The binder covers a surface of a cupin type-2 domain-containing protein made of short strands and their adjoining loops, where hydrophobic side chains lie among polar and charged ones. The binder is a nanobody, and both chains are numbered sequentially, without an antibody numbering scheme.

Target: MEFFNVLNNGKAFCIGEEVNINDLKWNKTTSEGVYIKHLVEGRLTDNKLSCHLVKIGAGCEISTHIHEGKLELHEILKGEGIGFLENKNIKYIPGVSVVIPPDIQHRVIAGEEDLYLLAKFTPALL

Starting nanobody: DVQLQASGGGSVQAGGSLRLSCVASQNISVNTLEGWYRQVPGSQRERVALIAGSVTLYAGSVEGRFTISRDNAKNSIYLQMNNLKPEDSAVYYCRAEVGRAYWGQGTQVTVSS

Structure prediction before any mutation:
């Protein structure tokens, strides 16, 4: 999908800082096959916001969890999957946006291809 | 514990159709993740189709040919398999995730060319 490619080859700016997103490393998470790039960290936003690019490998998942006290926004960029939000099931496809209220259980499974999404937090995740 | 009973397998010629059924021993919530997987000897079990509420996912190799569906009144899921190909030959297993994963016994599908 072109949106993911445009984003991943783009830049993240803050006052005094600039990064090429393609140069950022994919960091392992505690979920097998799930990797993350930290595009905007809390230190740059007075802890008000963070933004992360997430890759969920084909057939992999982020198991059920919560983010205590943090609102999360998922924006699907590439691939497909299923999002579980407490008692609601949402098909994750490019163009879908999902607000995850604080302390609400959620889970994401990837389909046959890698699933890419932006995850934004307020307050910042890290 | 949940018991799952899969049925509907058999032998067909390429281009034919089969419908698999999987009946659960107890009522399962409509939002429960359920699905069909398949396995050929010597390979890992692979996902074929998933359903959770009104949301479905398919393996690319079966999309457009297979349809997963759910009948809540009969506590069952189905896999309608159309335009079958020899590479669809496998043992098919249904799965439901109710706290943990439960698997049905396999049902053999054989597609001859």
């Amino acid at each position: 999908m072109e949106f993911f490619n445009v984003l991943n080859n783009g830049k993240a700016f803050c006052i005094g800082e600039e990064v090429n997103i393609n140069d950022l490393k994919w960091n392992k998470t505690t979920s097998e096959g799930v990797y993350i790039k930290h595009l905007v960290e809390g230190r740059l936003t007075d802890n008000k916001l963070s933004c992360h690019l997430v890759k969920i490998g084909a057939g992999c998942e982020i198991s059920t969890h919560i983010h205590e006290g943090k609102l999360e926004l998922h924006e699907i960029l590439k691939g497909e999957g299923i999002g579980f939000l407490e008692n609601k099931n949402i098909k994750y496809i490019p163009g879908v946006s999902v607000v995850i209220p604080p302390d609400i259980q959620h889970r994401v499974i990837a389909g046959e291809e890698d699933l890419y999404l932006l995850a934004k937090f307020t307050p910042a995740l890290l | 514990d949940v018991q799952l009973q899969a049925s509907g397998g058999g032998s067909v010629q390429a281009g034919g159709s089969l419908r698999l059924s999987c009946v659960a021993s107890q009522n399962i919530s409509v939002n429960t993740l359920e699905g069909w997987y398949r396995q050929v000897p010597g390979s890992q079990r692979e996902r074929v189709a998933l359903i959770a509420g009104s949301v479905t996912l398919y393996a690319g190799s079966v999309e457009g040919r297979f349809t997963i569906s759910r009948d809540n009144a009969k506590n069952s899921i189905y896999l309608q398999m159309n335009n079958l190909k020899p590479e669809d030959s496998a043992v098919y297993y249904c799965r439901a995730e109710v706290g943990r994963a439960y698997w049905g016994q396999g049902t053999q599908v054989t597609v001859s060319s």

On the target, the strands supply I82, F84, N89, K91, R107 and I109, and the loops supply E80, N87 and E112. Nothing here was tested at the bench: all structures and effects on binding are model predictions. Each mutant is made from the current lead, initially the starting nanobody, and compared with it. Edits are always in the binder.

## Mutant 1: A52V

What does A52V do in CDR2?

Result: Computed binding goes down, and the edit is dropped. A52 rests against the target's F84 and N89, whereas the mutant cannot be placed reliably. Valine's extra methyl groups may crowd a spot that alanine already fills.

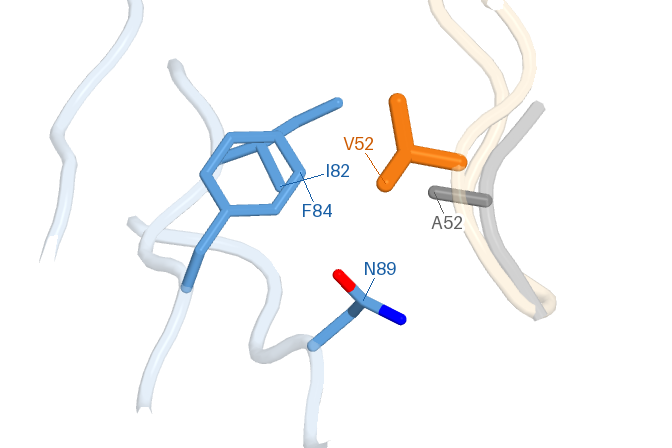
A52V beside target I82, F84 and N89, with the old side chain gray, the new one orange and target residues blue. In every panel, a dashed line is a polar contact in that particular model; the text counts only contacts that most of the models share.

## Mutant 2: G53L

How does G53L, also in CDR2, fare?

Result: It is predicted to be harmful and is discarded. G53 only grazes the target's N89, and with leucine the binding arrangement becomes uncertain. The loop may need glycine's small size or backbone freedom.

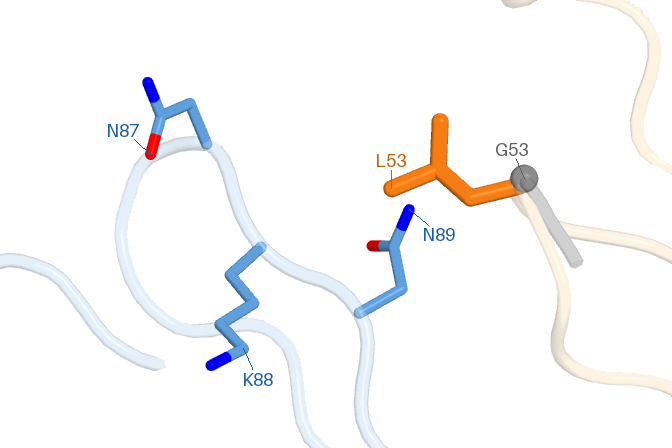
G53L laid onto the earlier design's pose, near target N87, K88 and N89.

## Mutant 3: E97D

What follows from shortening an acidic CDR3 side chain with E97D?

Result: The mutant is inferior by the score, so glutamate stays. E97 forms a salt bridge with the target's R107, while the mutant has no dependable placement. Aspartate keeps the charge but, one carbon shorter, may not reach as well.

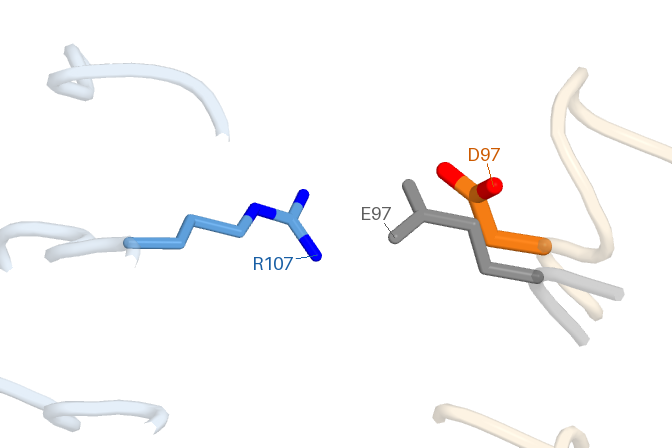
E97D laid onto the earlier design's pose, near target R107.

## Mutant 4: A59K

What happens when A59K adds a positive charge to CDR2?

Result: Computed binding goes up, and this mutant becomes the current lead. Alanine hardly reaches the target's E112, but lysine forms a salt bridge with it. A long side chain with the opposite charge plausibly explains the gain.

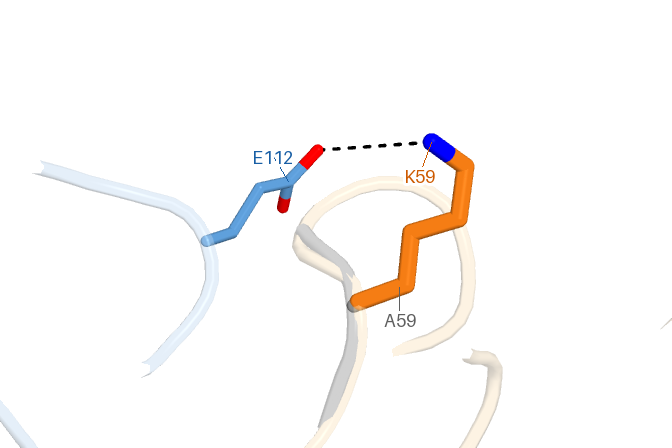
A59K beside target E112.

## Mutant 5: L50F

What does an aromatic ring do in CDR2, through L50F?

Result: The edit is predicted to be very harmful and is dropped. L50 brushes the target's I82 and I109, and with phenylalanine the model cannot settle on a complex. Light contact need not mean spare room, and a rigid ring may not fit.

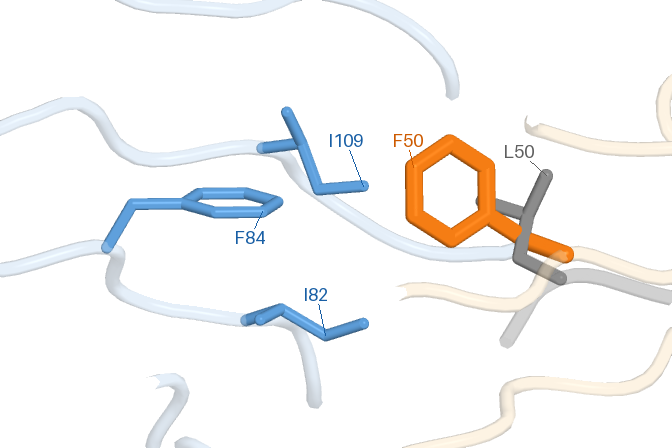
L50F near target I82, F84 and I109.

## Mutant 6: A52S, T56W and K59H

How do A52S, T56W and K59H behave together in CDR2?

Result: Computed binding falls steeply, and none is kept. In the current lead, A52 lies against the target's F84 and N89, T56 makes a backbone hydrogen bond to K91, and K59 pairs with E112. The mutant's placement is unreliable. Added polarity, added bulk and a largely lost charge could each contribute, but their effects cannot be separated.

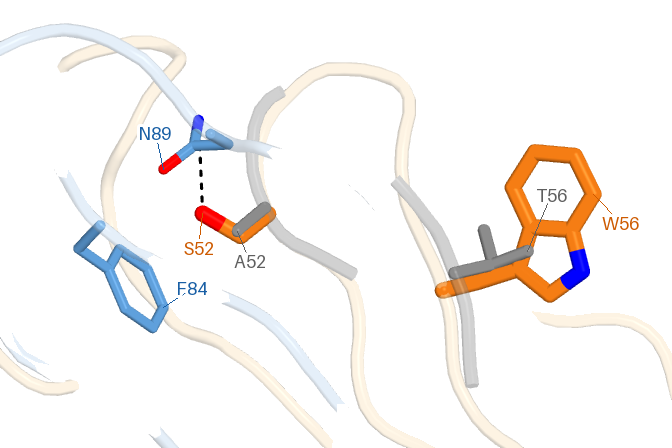
A52S and T56W, with target F84 and N89 drawn.

## Mutant 7: G53K

What about G53K in CDR2?

Result: The mutant is inferior by the score, and glycine remains. Like glycine, lysine only skims the target's N89, while binder N31 stops resting against that residue. With leucine also scoring lower, a sizeable side chain here seems to disturb its surroundings for little return.

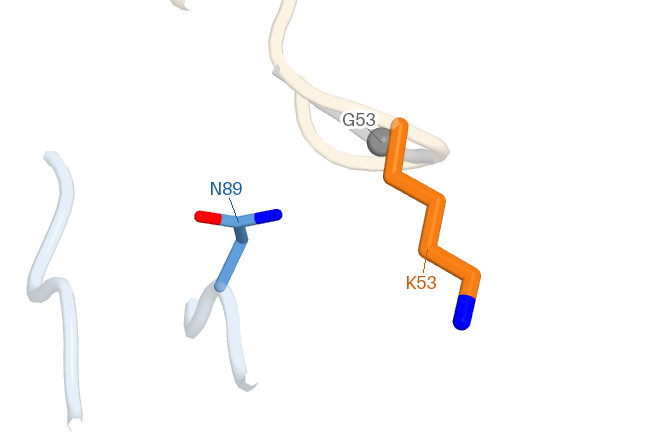
G53K beside target N89.

## Mutant 8: E34M

What comes of removing a CDR1 charge with E34M?

Result: The edit is predicted to be helpful and joins A59K in the current lead. Neither glutamate nor methionine contacts the target consistently. Elsewhere, binder G53 gains a backbone hydrogen bond to the target's N89, and binder L33 loses contact with the target's I109. The benefit may be indirect, and these contacts do not clearly explain it.

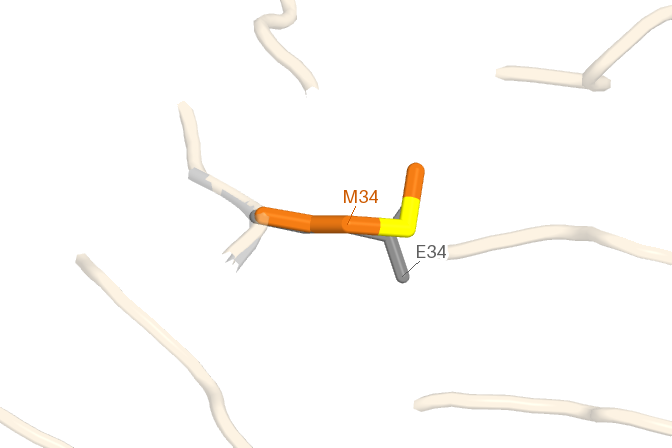
E34M, with no target residue close enough to be drawn.

## Mutant 9: E97A

How does the design respond to E97A in CDR3?

Result: Computed binding drops sharply, so E97 is retained. Alanine cannot form the salt bridge to the target's R107, and no trustworthy complex emerges. Together with E97D, this suggests that both charge and reach matter.

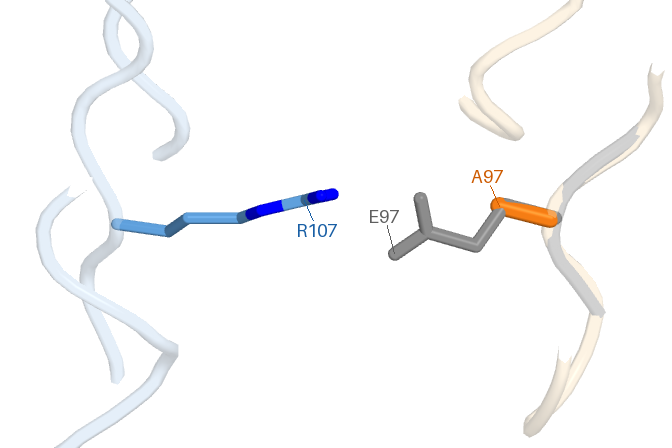
E97A laid onto the earlier design's pose, near target R107.

## Mutant 10: L33I

What does swapping isomers do in CDR1, with L33I?

Result: The mutant is far inferior by the score and is set aside. Both residues lie against the target's F84, so the contacts do not explain the drop. Isoleucine branches closer to the backbone, which may alter the fit or the loop's shape.

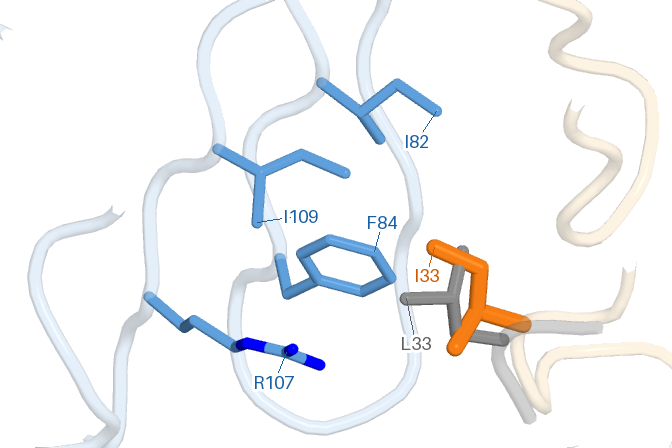
L33I near target I82, F84, R107 and I109.

## Mutant 11: K59N

How does K59N in CDR2 compare?

Result: Computed binding goes down, and lysine stays. The salt bridge to the target's E112 gives way to a glancing contact, much as with the original alanine. A short, neutral amide apparently cannot replace a long, charged side chain.

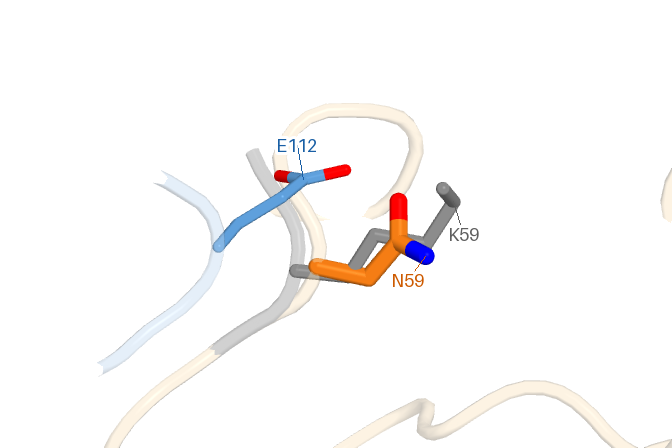
K59N beside target E112.

## Mutant 12: L50Q, V55L and L57I

What is the joint effect of L50Q, V55L and L57I in CDR2?

Result: The combination is predicted to be very harmful and is discarded. In the current lead, L50 lightly meets the target's I82 and I109, V55 covers I82 and N89 through K91, and L57 covers E80 through I82 as well as K91. The mutant cannot be positioned with confidence. Reshaping this hydrophobic cluster and making part of it polar may spoil its fit, though no single edit can be blamed.

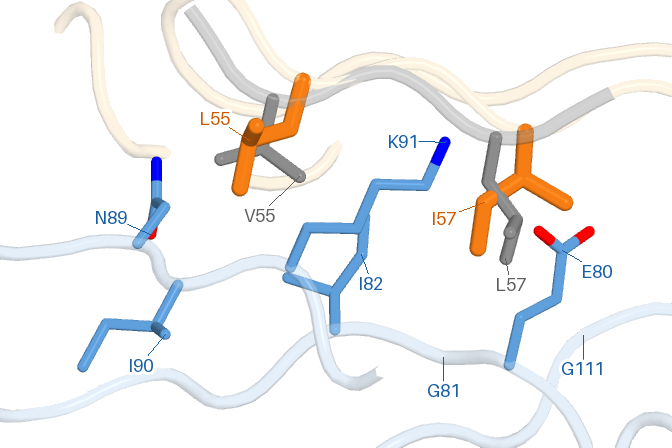
L57I and V55L near target E80, G81, I82, N89, I90, K91 and G111.

## Mutant 13: T32I

What does T32I do in CDR1?

Result: It is predicted to be harmless but brings no real gain, so the current lead stands. Neither side chain has a lasting hold on the target. Binder N31 shifts its side-by-side contact from the target's N89 to N87, apparently an even trade.

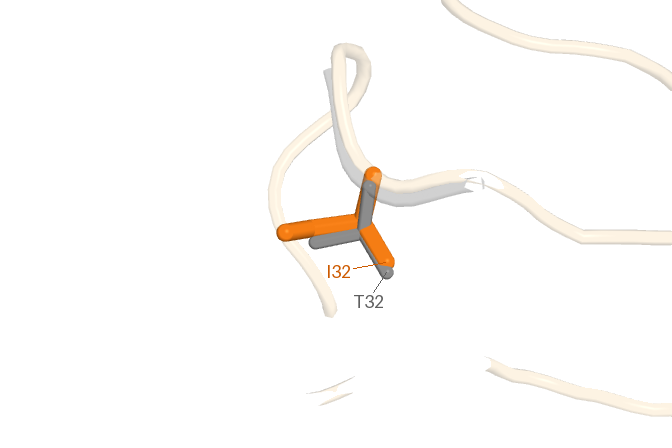
T32I, with no target residue close enough to be drawn.

## Mutant 14: V55I

What difference does the extra carbon of V55I make in CDR2?

Result: The mutant is inferior by the score and is dropped. Isoleucine touches the same target residues as valine: I82, N89, I90 and K91. The contacts leave the loss unexplained, though a larger side chain may sit less comfortably against this strand.

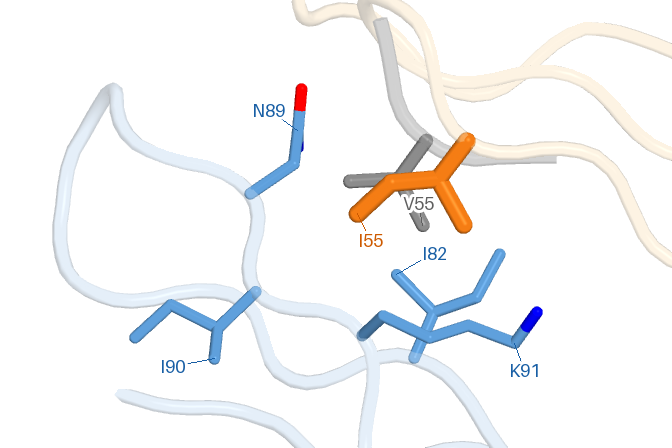
V55I beside target I82, N89, I90 and K91.

## Mutant 15: S29P, V55P and R100Q

How do S29P in CDR1, V55P in CDR2 and R100Q in CDR3 fare together?

Result: Computed binding goes up, and all three enter the current lead. P55 keeps valine's contacts with the target's I82, N89, I90 and K91, while positions 29 and 100 have no regular target partner before or after. Binder L33 and L57 both gain contact with the target's I109. Binder A52 trades its packing against the target's N89 for a backbone hydrogen bond to it, and G53 loses its own. The prolines may steady the loops, but no edit can be credited alone.

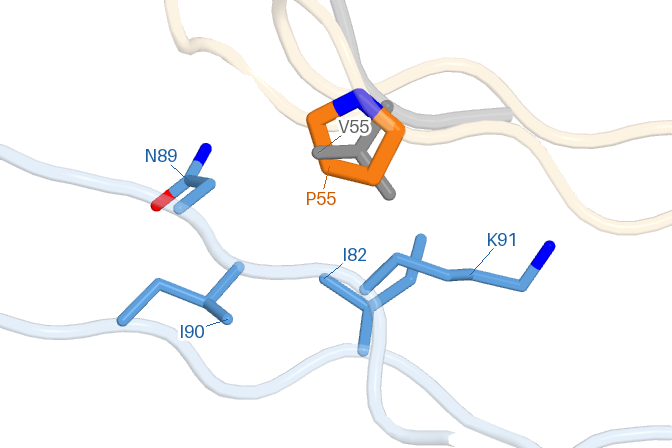
V55P beside target I82, N89, I90 and K91.

## Mutant 16: L33T

What happens with L33T in CDR1?

Result: Computed binding goes down by a wide margin, and leucine stays. L33 nestles against the target's F84 and I109, whereas threonine only grazes F84. Its shorter, polar side chain probably covers this hydrophobic patch poorly, and, like isoleucine, it branches next to the backbone.

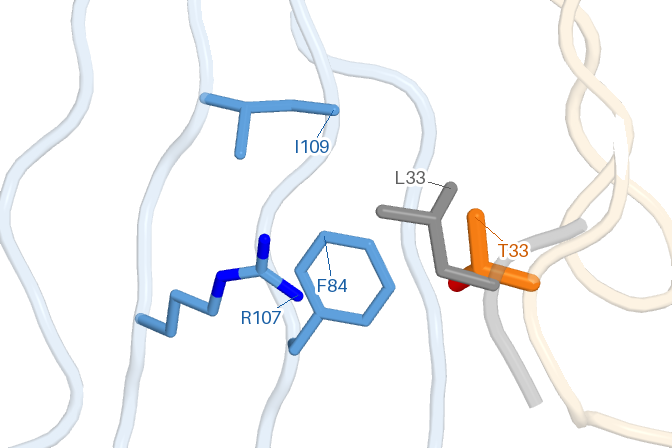
L33T near target F84, R107 and I109.

## Mutant 17: T56Y

How does T56Y play out in CDR2?

Result: The edit is predicted to be very harmful and is not kept. T56 makes a backbone hydrogen bond to the target's K91, and with tyrosine the binder's position becomes doubtful. A bulky ring may disturb that backbone alignment, which would also fit the mutant containing T56W.

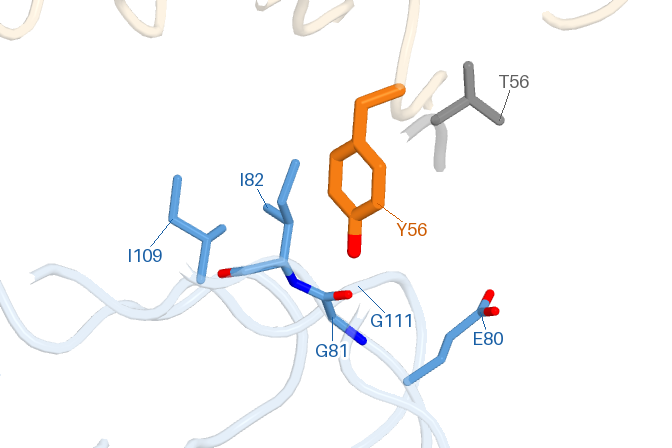
T56Y, with target E80, G81, I82, I109 and G111 drawn.

## What this target wants

The best design overall is mutant 15, carrying S29P, E34M, V55P, A59K and R100Q. Its computed binding is far better than the starting nanobody's, and its interface is modelled with moderate confidence.

Final nanobody: DVQLQASGGGSVQAGGSLRLSCVASQNIPVNTLMGWYRQVPGSQRERVALIAGSPTLYKGSVEGRFTISRDNAKNSIYLQMNNLKPEDSAVYYCRAEVGQAYWGQGTQVTVSS

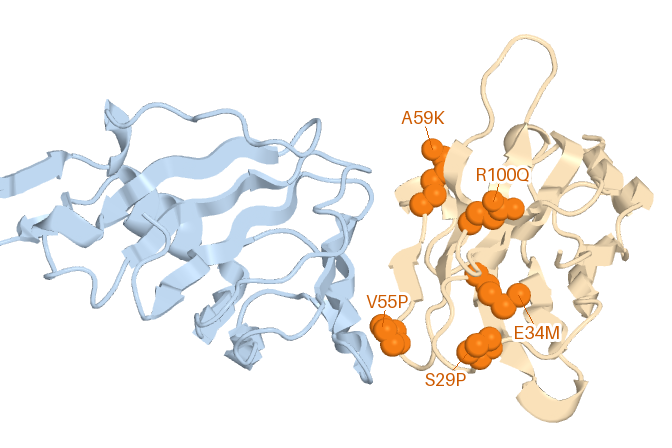
The whole final complex, with the target pale blue, the binder pale orange and side chains that differ from the start as orange spheres.

The predictions favor a closely fitted hydrophobic centre. Binder L33 covers the target's F84 and I109, small A52 sits against F84, a compact residue at 55 meets I82 and N89 through K91, and L57 stretches across I82, I109 and their neighbours. Backbone hydrogen bonds link binder N31 and A52 to the target's N89, and binder T56 to K91.

Around this centre, the predictions favor long, complementary charges: binder E97 for the target's R107, and binder K59 for E112. Methionine is preferred to glutamate at 34, without a steady contact of its own. In the framework, R47 and G60 hydrogen-bond to the target's A110 and E112, and E63 sits near the similarly charged E80, but none of these was varied.

The predictions argue against added bulk at binder positions 50, 52, 53, 55 and 56, against isoleucine or threonine at 33, and against shortening or neutralizing either salt-bridging side chain.